# Fitting a minibinder to a Thermosulfurimonas nucleotidyltransferase domain

Our target was a nucleotidyltransferase domain-containing protein from Thermosulfurimonas.

Target sequence: MRTWCALRKSRKDCKNLALSPKLEERLKRITEHLAARLNPRAIYLFGSLSRGKRARSGFDIDLLVVGGRKLSHREKRILREEVDEVAGIYPVDLLFESEVAPEFAERVKSEGVPLYDAQG

Starting minibinder, 64 residues: PPEERKREILRRILAFGEEDARNAAKALAKARSKDEVLDVVIEMGYPRVAKYMELIRELFKVLQ

Predicted complex (target, then binder):
């Protein structure tokens, strides 16, 4: 299993994520879909997957989107459905920075795994 | 006093009367720091605890 570094430009942004090939493929496709639809500044993976743990609750893929195009409520519902379809059997918790407590967003940005960074 | 405020916050979370509230309050009772509060939010999942977040933020403010 490869590390997640393939989507980043610098070694220090890499974390040793032990992801199955199927999960890694799904995560890559989700990231590409979100980047194309939102043109965000960044996307972070957080929660148990970012720490190398198996998921034990109802949300296996936890993502925080930072910046990017603002979506209406209807557009967000459609985007969530599209992401769920790409994820297959993996539940996705898709969060937007503007919709979460700032203390939580700061924690995710400091400890999460950057899957996408428009700056590099 | 911080311990009294923490107990009041937890009681207000429990007043929602649902399983997620009980689980959140139980986990938050063990949290001794701001980081541990945020660990609870991450581990439970933000959508599951979103309705309690104003109270959780109050707890965050009173801890180290």
């Amino acid at each position: 299993m490869r590390t997640w570094c393939a989507l980043r430009k610098s070694r220090k942004d890499c974390k040793n994520l032990a992801l199955s090939p199927k999960l890694e493929e799904r995560l890559k496709r989700i990231t590409e879909h979100l980047a194309a639809r939102l043109n965000p500044r960044a996307i972070y993976l957080f929660g148990s997957l970012s720490r190398g743990k198996r998921a034990r609750s109802g949300f296996d893929i936890d993502l925080l989107v930072v910046g990017g195009r603002k979506l209406s409520h209807r557009e967000k519902r459609i985007l969530r459905e599209e992401v769920d379809e790409v994820a297959g059997i993996y539940p996705v918790d898709l969060l937007f920075e503007s919709e979460v407590a700032p203390e939580f967003a700061e924690r995710v940005k400091s400890e999460g795994v950057p899957l996408y960074d428009a700056q590099g | 006093p911080p311990e009294e405020r923490k107990r009041e916050i937890l009681r207000r979370i429990l007043a929602f009367g649902e399983e997620d509230a009980r689980n959140a309050a139980k986990a938050l009772a063990k949290a001794r720091s701001k980081d541990e509060v945020l660990d609870v939010v991450i581990e439970m999942g933000y959508p599951r605890v979103a309705k309690y977040m104003e109270l959780i933020r109050e707890l965050f403010k009173v801890l180290q």

The site on the target had a hydrophobic patch formed by L95, V100 and F104, with A101 and P102 alongside and the charged R51, E103 and R107 nearby. The binder faced it with its third and fourth helices.

All the structures and effects here were computed, with each design judged at its predicted interface, and none was measured. Each variant was made from, and compared with, the best design so far, which we'll call the incumbent.

## 1. M44Y

We begin in the binder's third helix, where M44 had no steady contact with the target. With tyrosine there, the variant was predicted to bind much more weakly. It could not be placed reliably on the target. The contacts offered no explanation, though a rigid ring may have fitted poorly where flexible methionine had been.

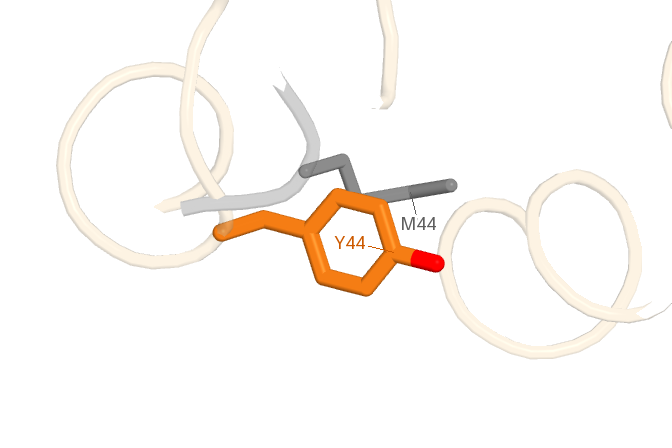
M44Y, with the old side chain in gray and the new in orange; target residues, blue in these close-ups, are too distant to appear here. Here and below, any dashes link polar atoms that lie close in one sampled model; the text follows the consensus of the predictions, so the two can differ.

## 2. L38Y and Y46R

Binder L38 lay against the target's E103, F104 and R107. Binder Y46 touched target L95, V100 and F104 and hydrogen-bonded to the backbone of A101. Mutating both gave far weaker predicted binding, with no dependable bound structure. Arginine may have been unwelcome on the hydrophobic patch, or tyrosine too bulky at 38, but the pair did not separate these possibilities.

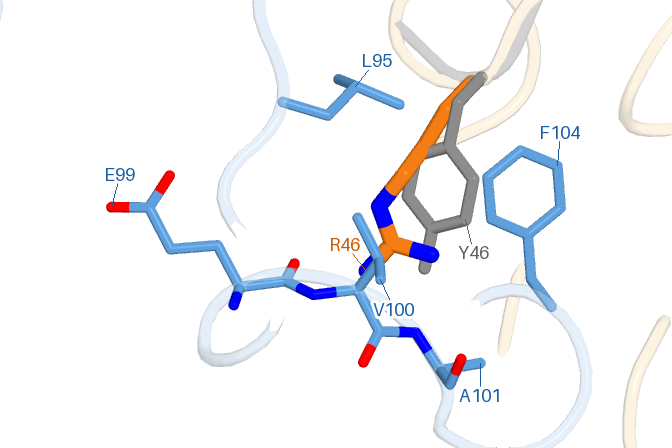
Y46R laid onto the earlier design's pose, with target L95, E99, V100, A101 and F104.

## 3. E18D

E18 sat in a binder loop and made no lasting target contact. Shortened by one carbon to aspartate, it gave a variant that was predicted to bind more tightly and became the incumbent. D18 made no steady contact either, and binder D39 lost its salt bridge to target R51. The contacts therefore did not explain the gain, which may have come through the loop's shape.

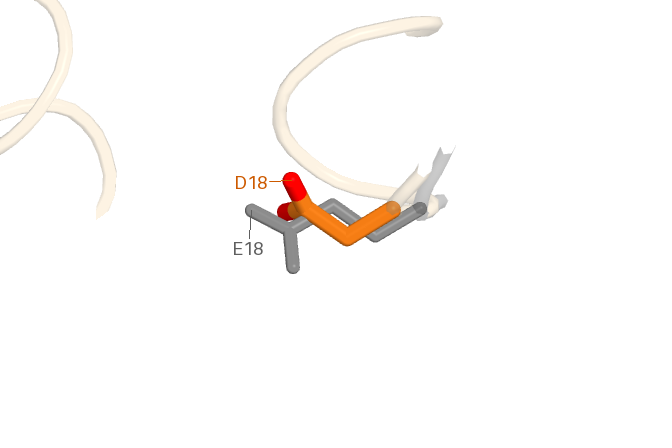
E18D, with no target residue near enough to draw.

## 4. D35N and M44Y

With D18 carried forward, this variant combined M44Y with removal of the charge at binder D35, which had a backbone hydrogen bond with target R107. M44 had no regular partner on the target. Predicted binding was much weaker, and the binder's position became uncertain. Since M44Y alone had already been costly, we learned little about D35N.

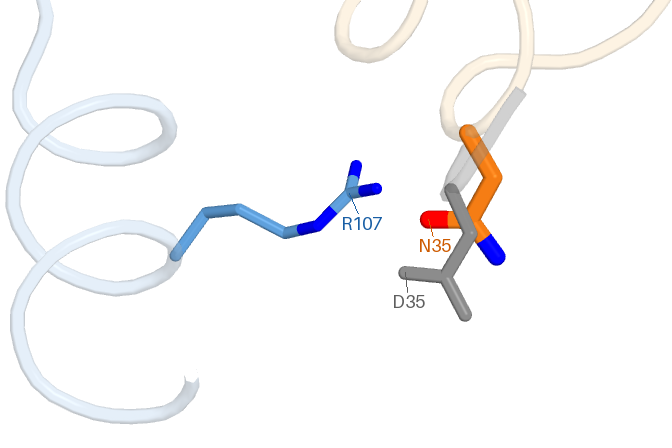
D35N beside target R107.

## 5. L38V and F60M

Binder L38 touched target E103, F104 and R107, while F60, in the binder's fourth helix, also leaned on E103. The double mutant was predicted to bind far more weakly. M60 still reached E103, but V38 kept only F104 and R107, and binder I42 lost its contact with R107. Valine was plausibly too short to fill leucine's space, although F60M may have shared the cost.

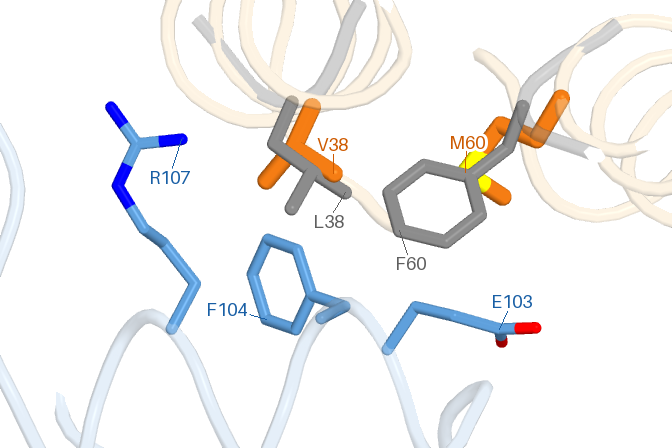
L38V and F60M with target E103, F104 and R107.

## 6. P47R and L55P

Both mutations fell in the binder's fourth helix, where P47 rested on target D93 and L95 and L55 had no steady target contact. Predicted binding was about the same, so the incumbent stayed.

R47 kept both contacts and formed a salt bridge with D93, but it also came near the like charge of target R80. Binder D39 regained target R51, while binder L38 and R57 lost contact with target F104 and P102, respectively. Gains and losses may have cancelled, including any strain from putting proline in a helix.

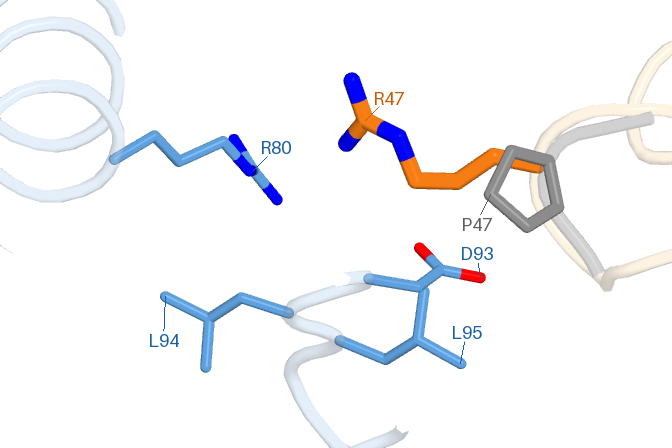
P47R among target R80, D93, L94 and L95.

## 7. M44Y

Binder M44, still without a steady target contact, was again changed to tyrosine, now as the only mutation to the D18 incumbent. The variant was predicted to bind much more weakly and had no reliable placement. The repeat suggested that this position mattered indirectly, perhaps through the binder's own packing.

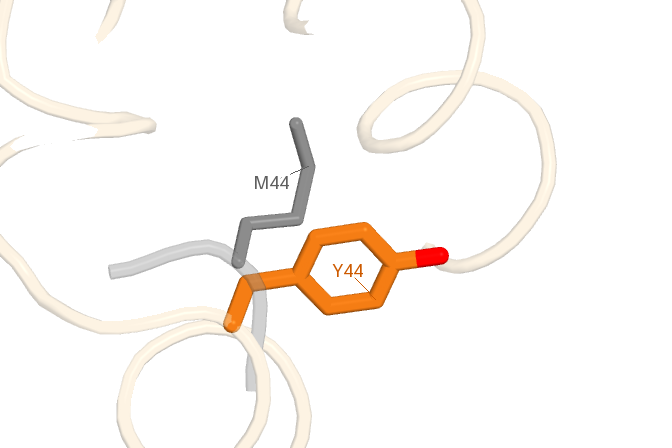
M44Y, with no target residue close enough to show.

## 8. K34L

K34, in the binder's third helix, did not consistently touch the target. Exchanging its charged side chain for leucine left predicted binding essentially unchanged, and the mutation was not kept. L34 found no target partner, and binder P47 lost contact with target D93. The lysine's charge appeared to be dispensable.

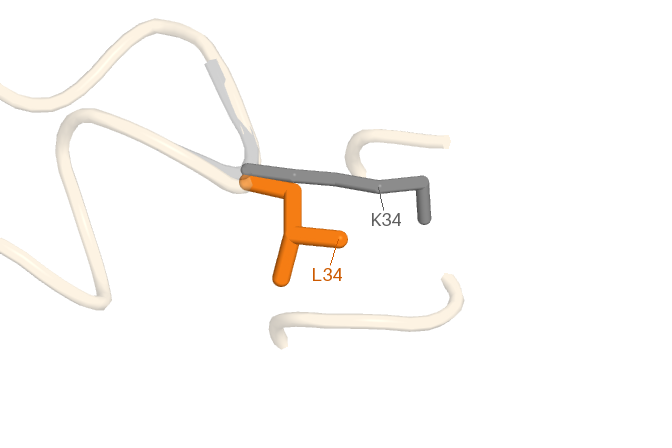
K34L, with the target too far away to draw.

## 9. D39R

Here the charge was reversed at binder D39, which formed a salt bridge with target R107. Binding was predicted to be far weaker, and no convincing complex emerged. A likely reason is that an attraction had been replaced by two neighbouring positive charges, though arginine's extra length could also have mattered.

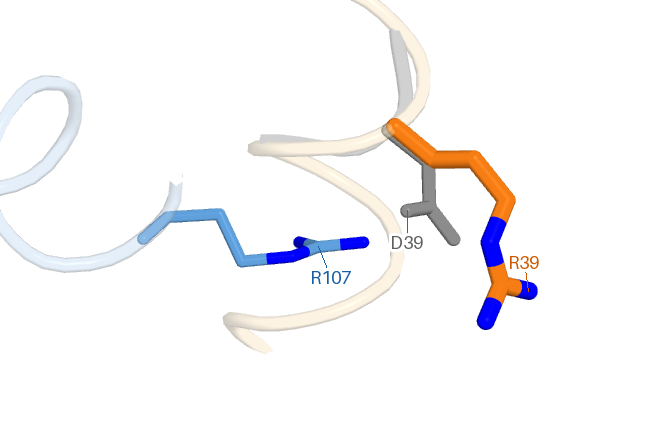
D39R laid onto the earlier design's pose, beside target R107.

## 10. L38I

Binder L38, nestled against target E103, F104 and R107, became its isomer, isoleucine. This variant was predicted to bind much more weakly, with no trustworthy arrangement on the target. Isoleucine is just as large and also hydrophobic, but it branches closer to the backbone. That pointed to shape as the requirement here.

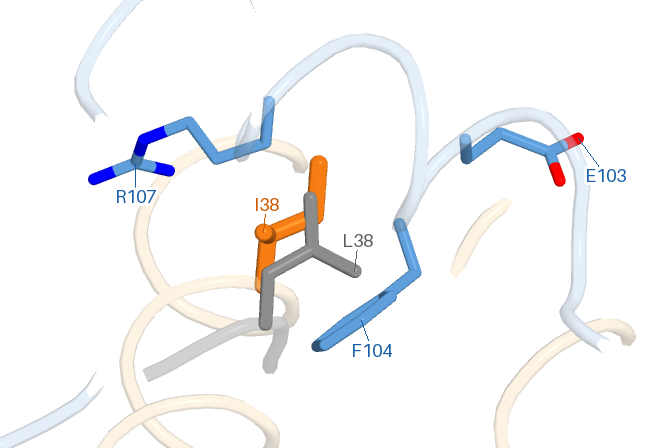
L38I with target E103, F104 and R107.

## 11. L38V and I42Y

Binder L38 and I42 sat a helical turn apart and shared target F104 and R107, with L38 also touching E103. Shrinking the first and enlarging the second made predicted binding far weaker. The complex was too uncertain to read new contacts from. Valine branches early, as isoleucine does, and tyrosine may have crowded the site, but neither effect was isolated.

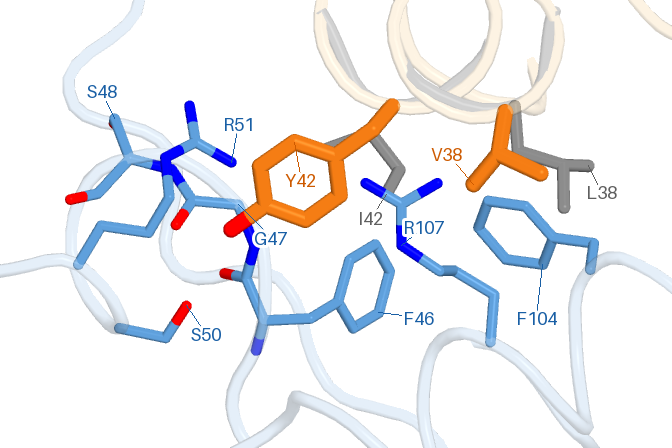
L38V and I42Y laid onto the earlier design's pose, with target residues including F46, G47, R51, F104 and R107.

## 12. M53F

M53, in the binder's fourth helix, only grazed target A101. With phenylalanine in its place, the binder was predicted to bind much more weakly and found no clear position. A light contact need not mean spare room, and this space may have suited a pliable chain better than a ring.

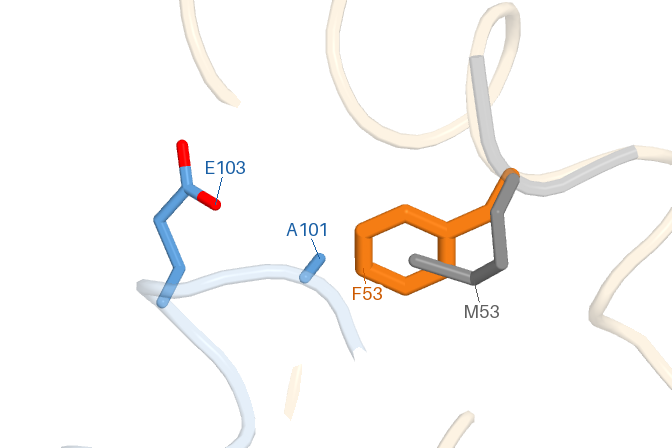
M53F near target A101 and E103.

## 13. D39E

This mutation kept the charge of binder D39, the salt-bridge partner of target R107, and added one carbon. Much weaker binding was predicted, without a credible bound arrangement. Taken with D39R, this suggested that negative charge alone was insufficient and that aspartate's short reach mattered.

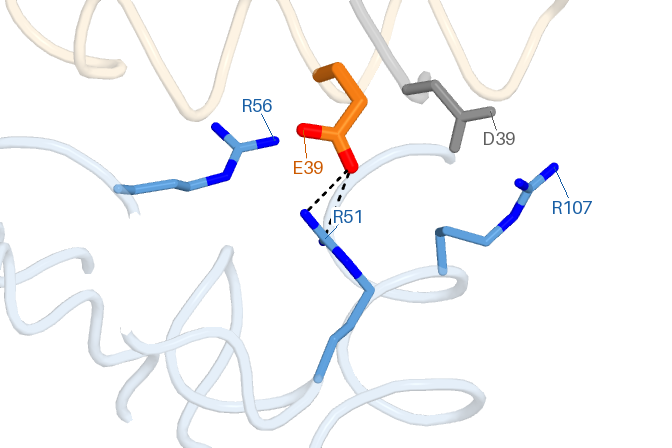
D39E with target R51, R56 and R107.

## 14. R57K

Binder R57 lay along target A101 and P102 and made a salt bridge with E103. The lysine variant was predicted to bind far more weakly, and its placement was unresolved. Lysine preserves the charge, so the missing feature was probably arginine's longer reach or its flat guanidinium group, which can both pack and donate several hydrogen bonds.

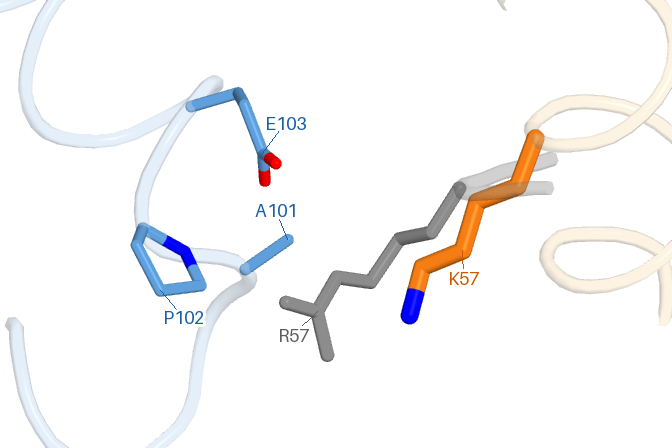
R57K beside target A101, P102 and E103.

## 15. V41I and P47V

Binder V41 touched target F104, and binder P47 sat against target D93 and L95. With both mutated, predicted binding stayed about level and the incumbent remained. I41 still met F104, V47 only brushed its two partners, and binder M53 settled against target A101. Either both positions had some tolerance or opposing effects balanced.

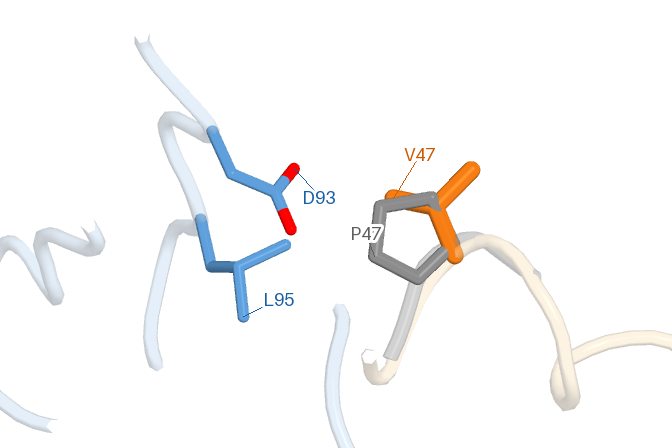
P47V with target D93 and L95.

## 16. K34L and V37A

Neither K34 nor V37, both in the binder's third helix, had a steady target contact. The variant with leucine and alanine there was predicted to bind more tightly, and it became the incumbent.

Neither new residue engaged the target, but binder M53 now rested on target A101. That contact had also appeared in variant 15 without a net gain, so it was an incomplete explanation. Because K34L alone had been neutral, the benefit presumably came from V37A or the combination. Alanine favors helices more than valine does and may have steadied this one.

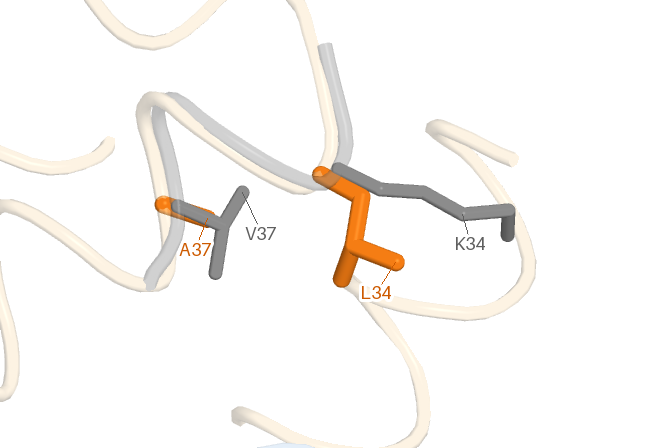
K34L and V37A, with no target residue within drawing range.

## 17. Y46F

On the incumbent carrying D18, L34 and A37, this mutation removed the hydroxyl of binder Y46. That tyrosine contacted target L95, V100 and F104 and hydrogen-bonded to the backbone of A101. Predicted binding became much weaker, with no well-defined complex. Since the ring remained, the hydrogen bond was the likely loss, and it may have fixed the ring's position on the patch.

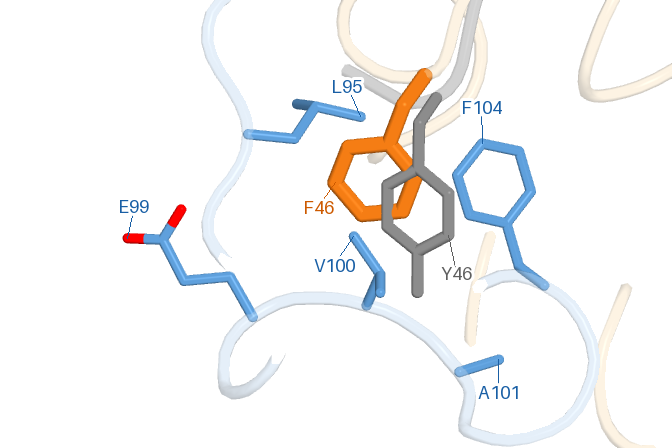
Y46F with target L95, E99, V100, A101 and F104.

## 18. L38I and Y46F

This variant altered two binder residues that shared target F104. L38 also met target E103 and R107, while Y46 met L95, V100 and the A101 backbone. It was predicted to bind far more weakly and could not be positioned with confidence. Each mutation had been damaging alone, and there was no sign that one compensated for the other.

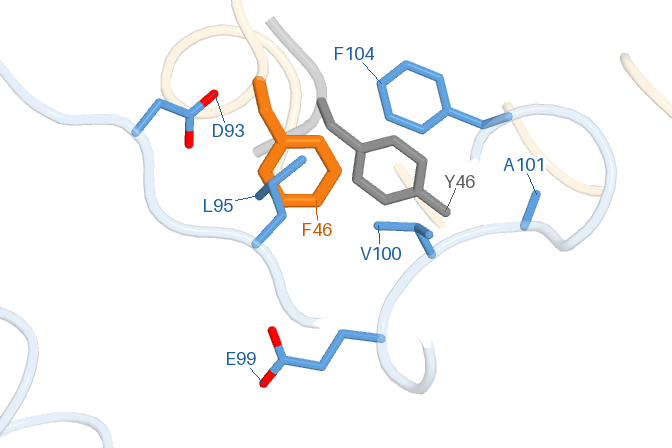
Y46F with target D93, L95, E99, V100, A101 and F104.

## What the target asked of a binder

The best design was variant 16, carrying E18D, K34L and V37A. It was predicted to bind much more tightly than the starting design, with a confidently modelled interface.

Final sequence: PPEERKREILRRILAFGDEDARNAAKALAKARSLDEALDVVIEMGYPRVAKYMELIRELFKVLQ

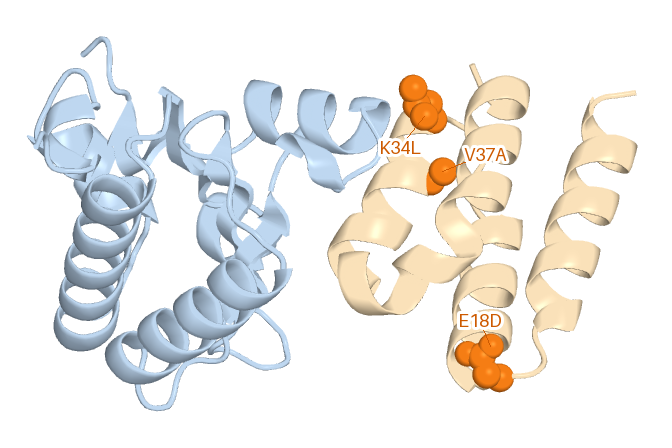
The whole final complex, with the target in pale blue, the binder in pale orange and the side chains that differ from the start as orange spheres.

The predictions favored a close hydrophobic fit around target F104, supplied by binder L38, V41, I42 and Y46. In particular, they favored leucine's shape at 38 and a tyrosine at 46 that could hydrogen-bond to the target's A101 backbone. Binder P47, M53 and F60 extended the contact to target D93 and L95, A101, and E103, respectively.

Around that patch, they favored matched charges. Binder D35 and D39 formed salt bridges with target R107, binder E43 with target R51, and binder R57 with target E103. Aspartate at 39 and arginine at 57 were preferred even over their like-charged relatives.

The predictions argued against early branching at binder position 38, tyrosine at 44, phenylalanine at 46 or 53, and charge reversal at 39. Positions 41 and 47 seemed more forgiving, though each was changed only alongside another mutation. Overall, they favored preserving the central contacts and adjusting the supporting loop and helix, where the predicted gains arose.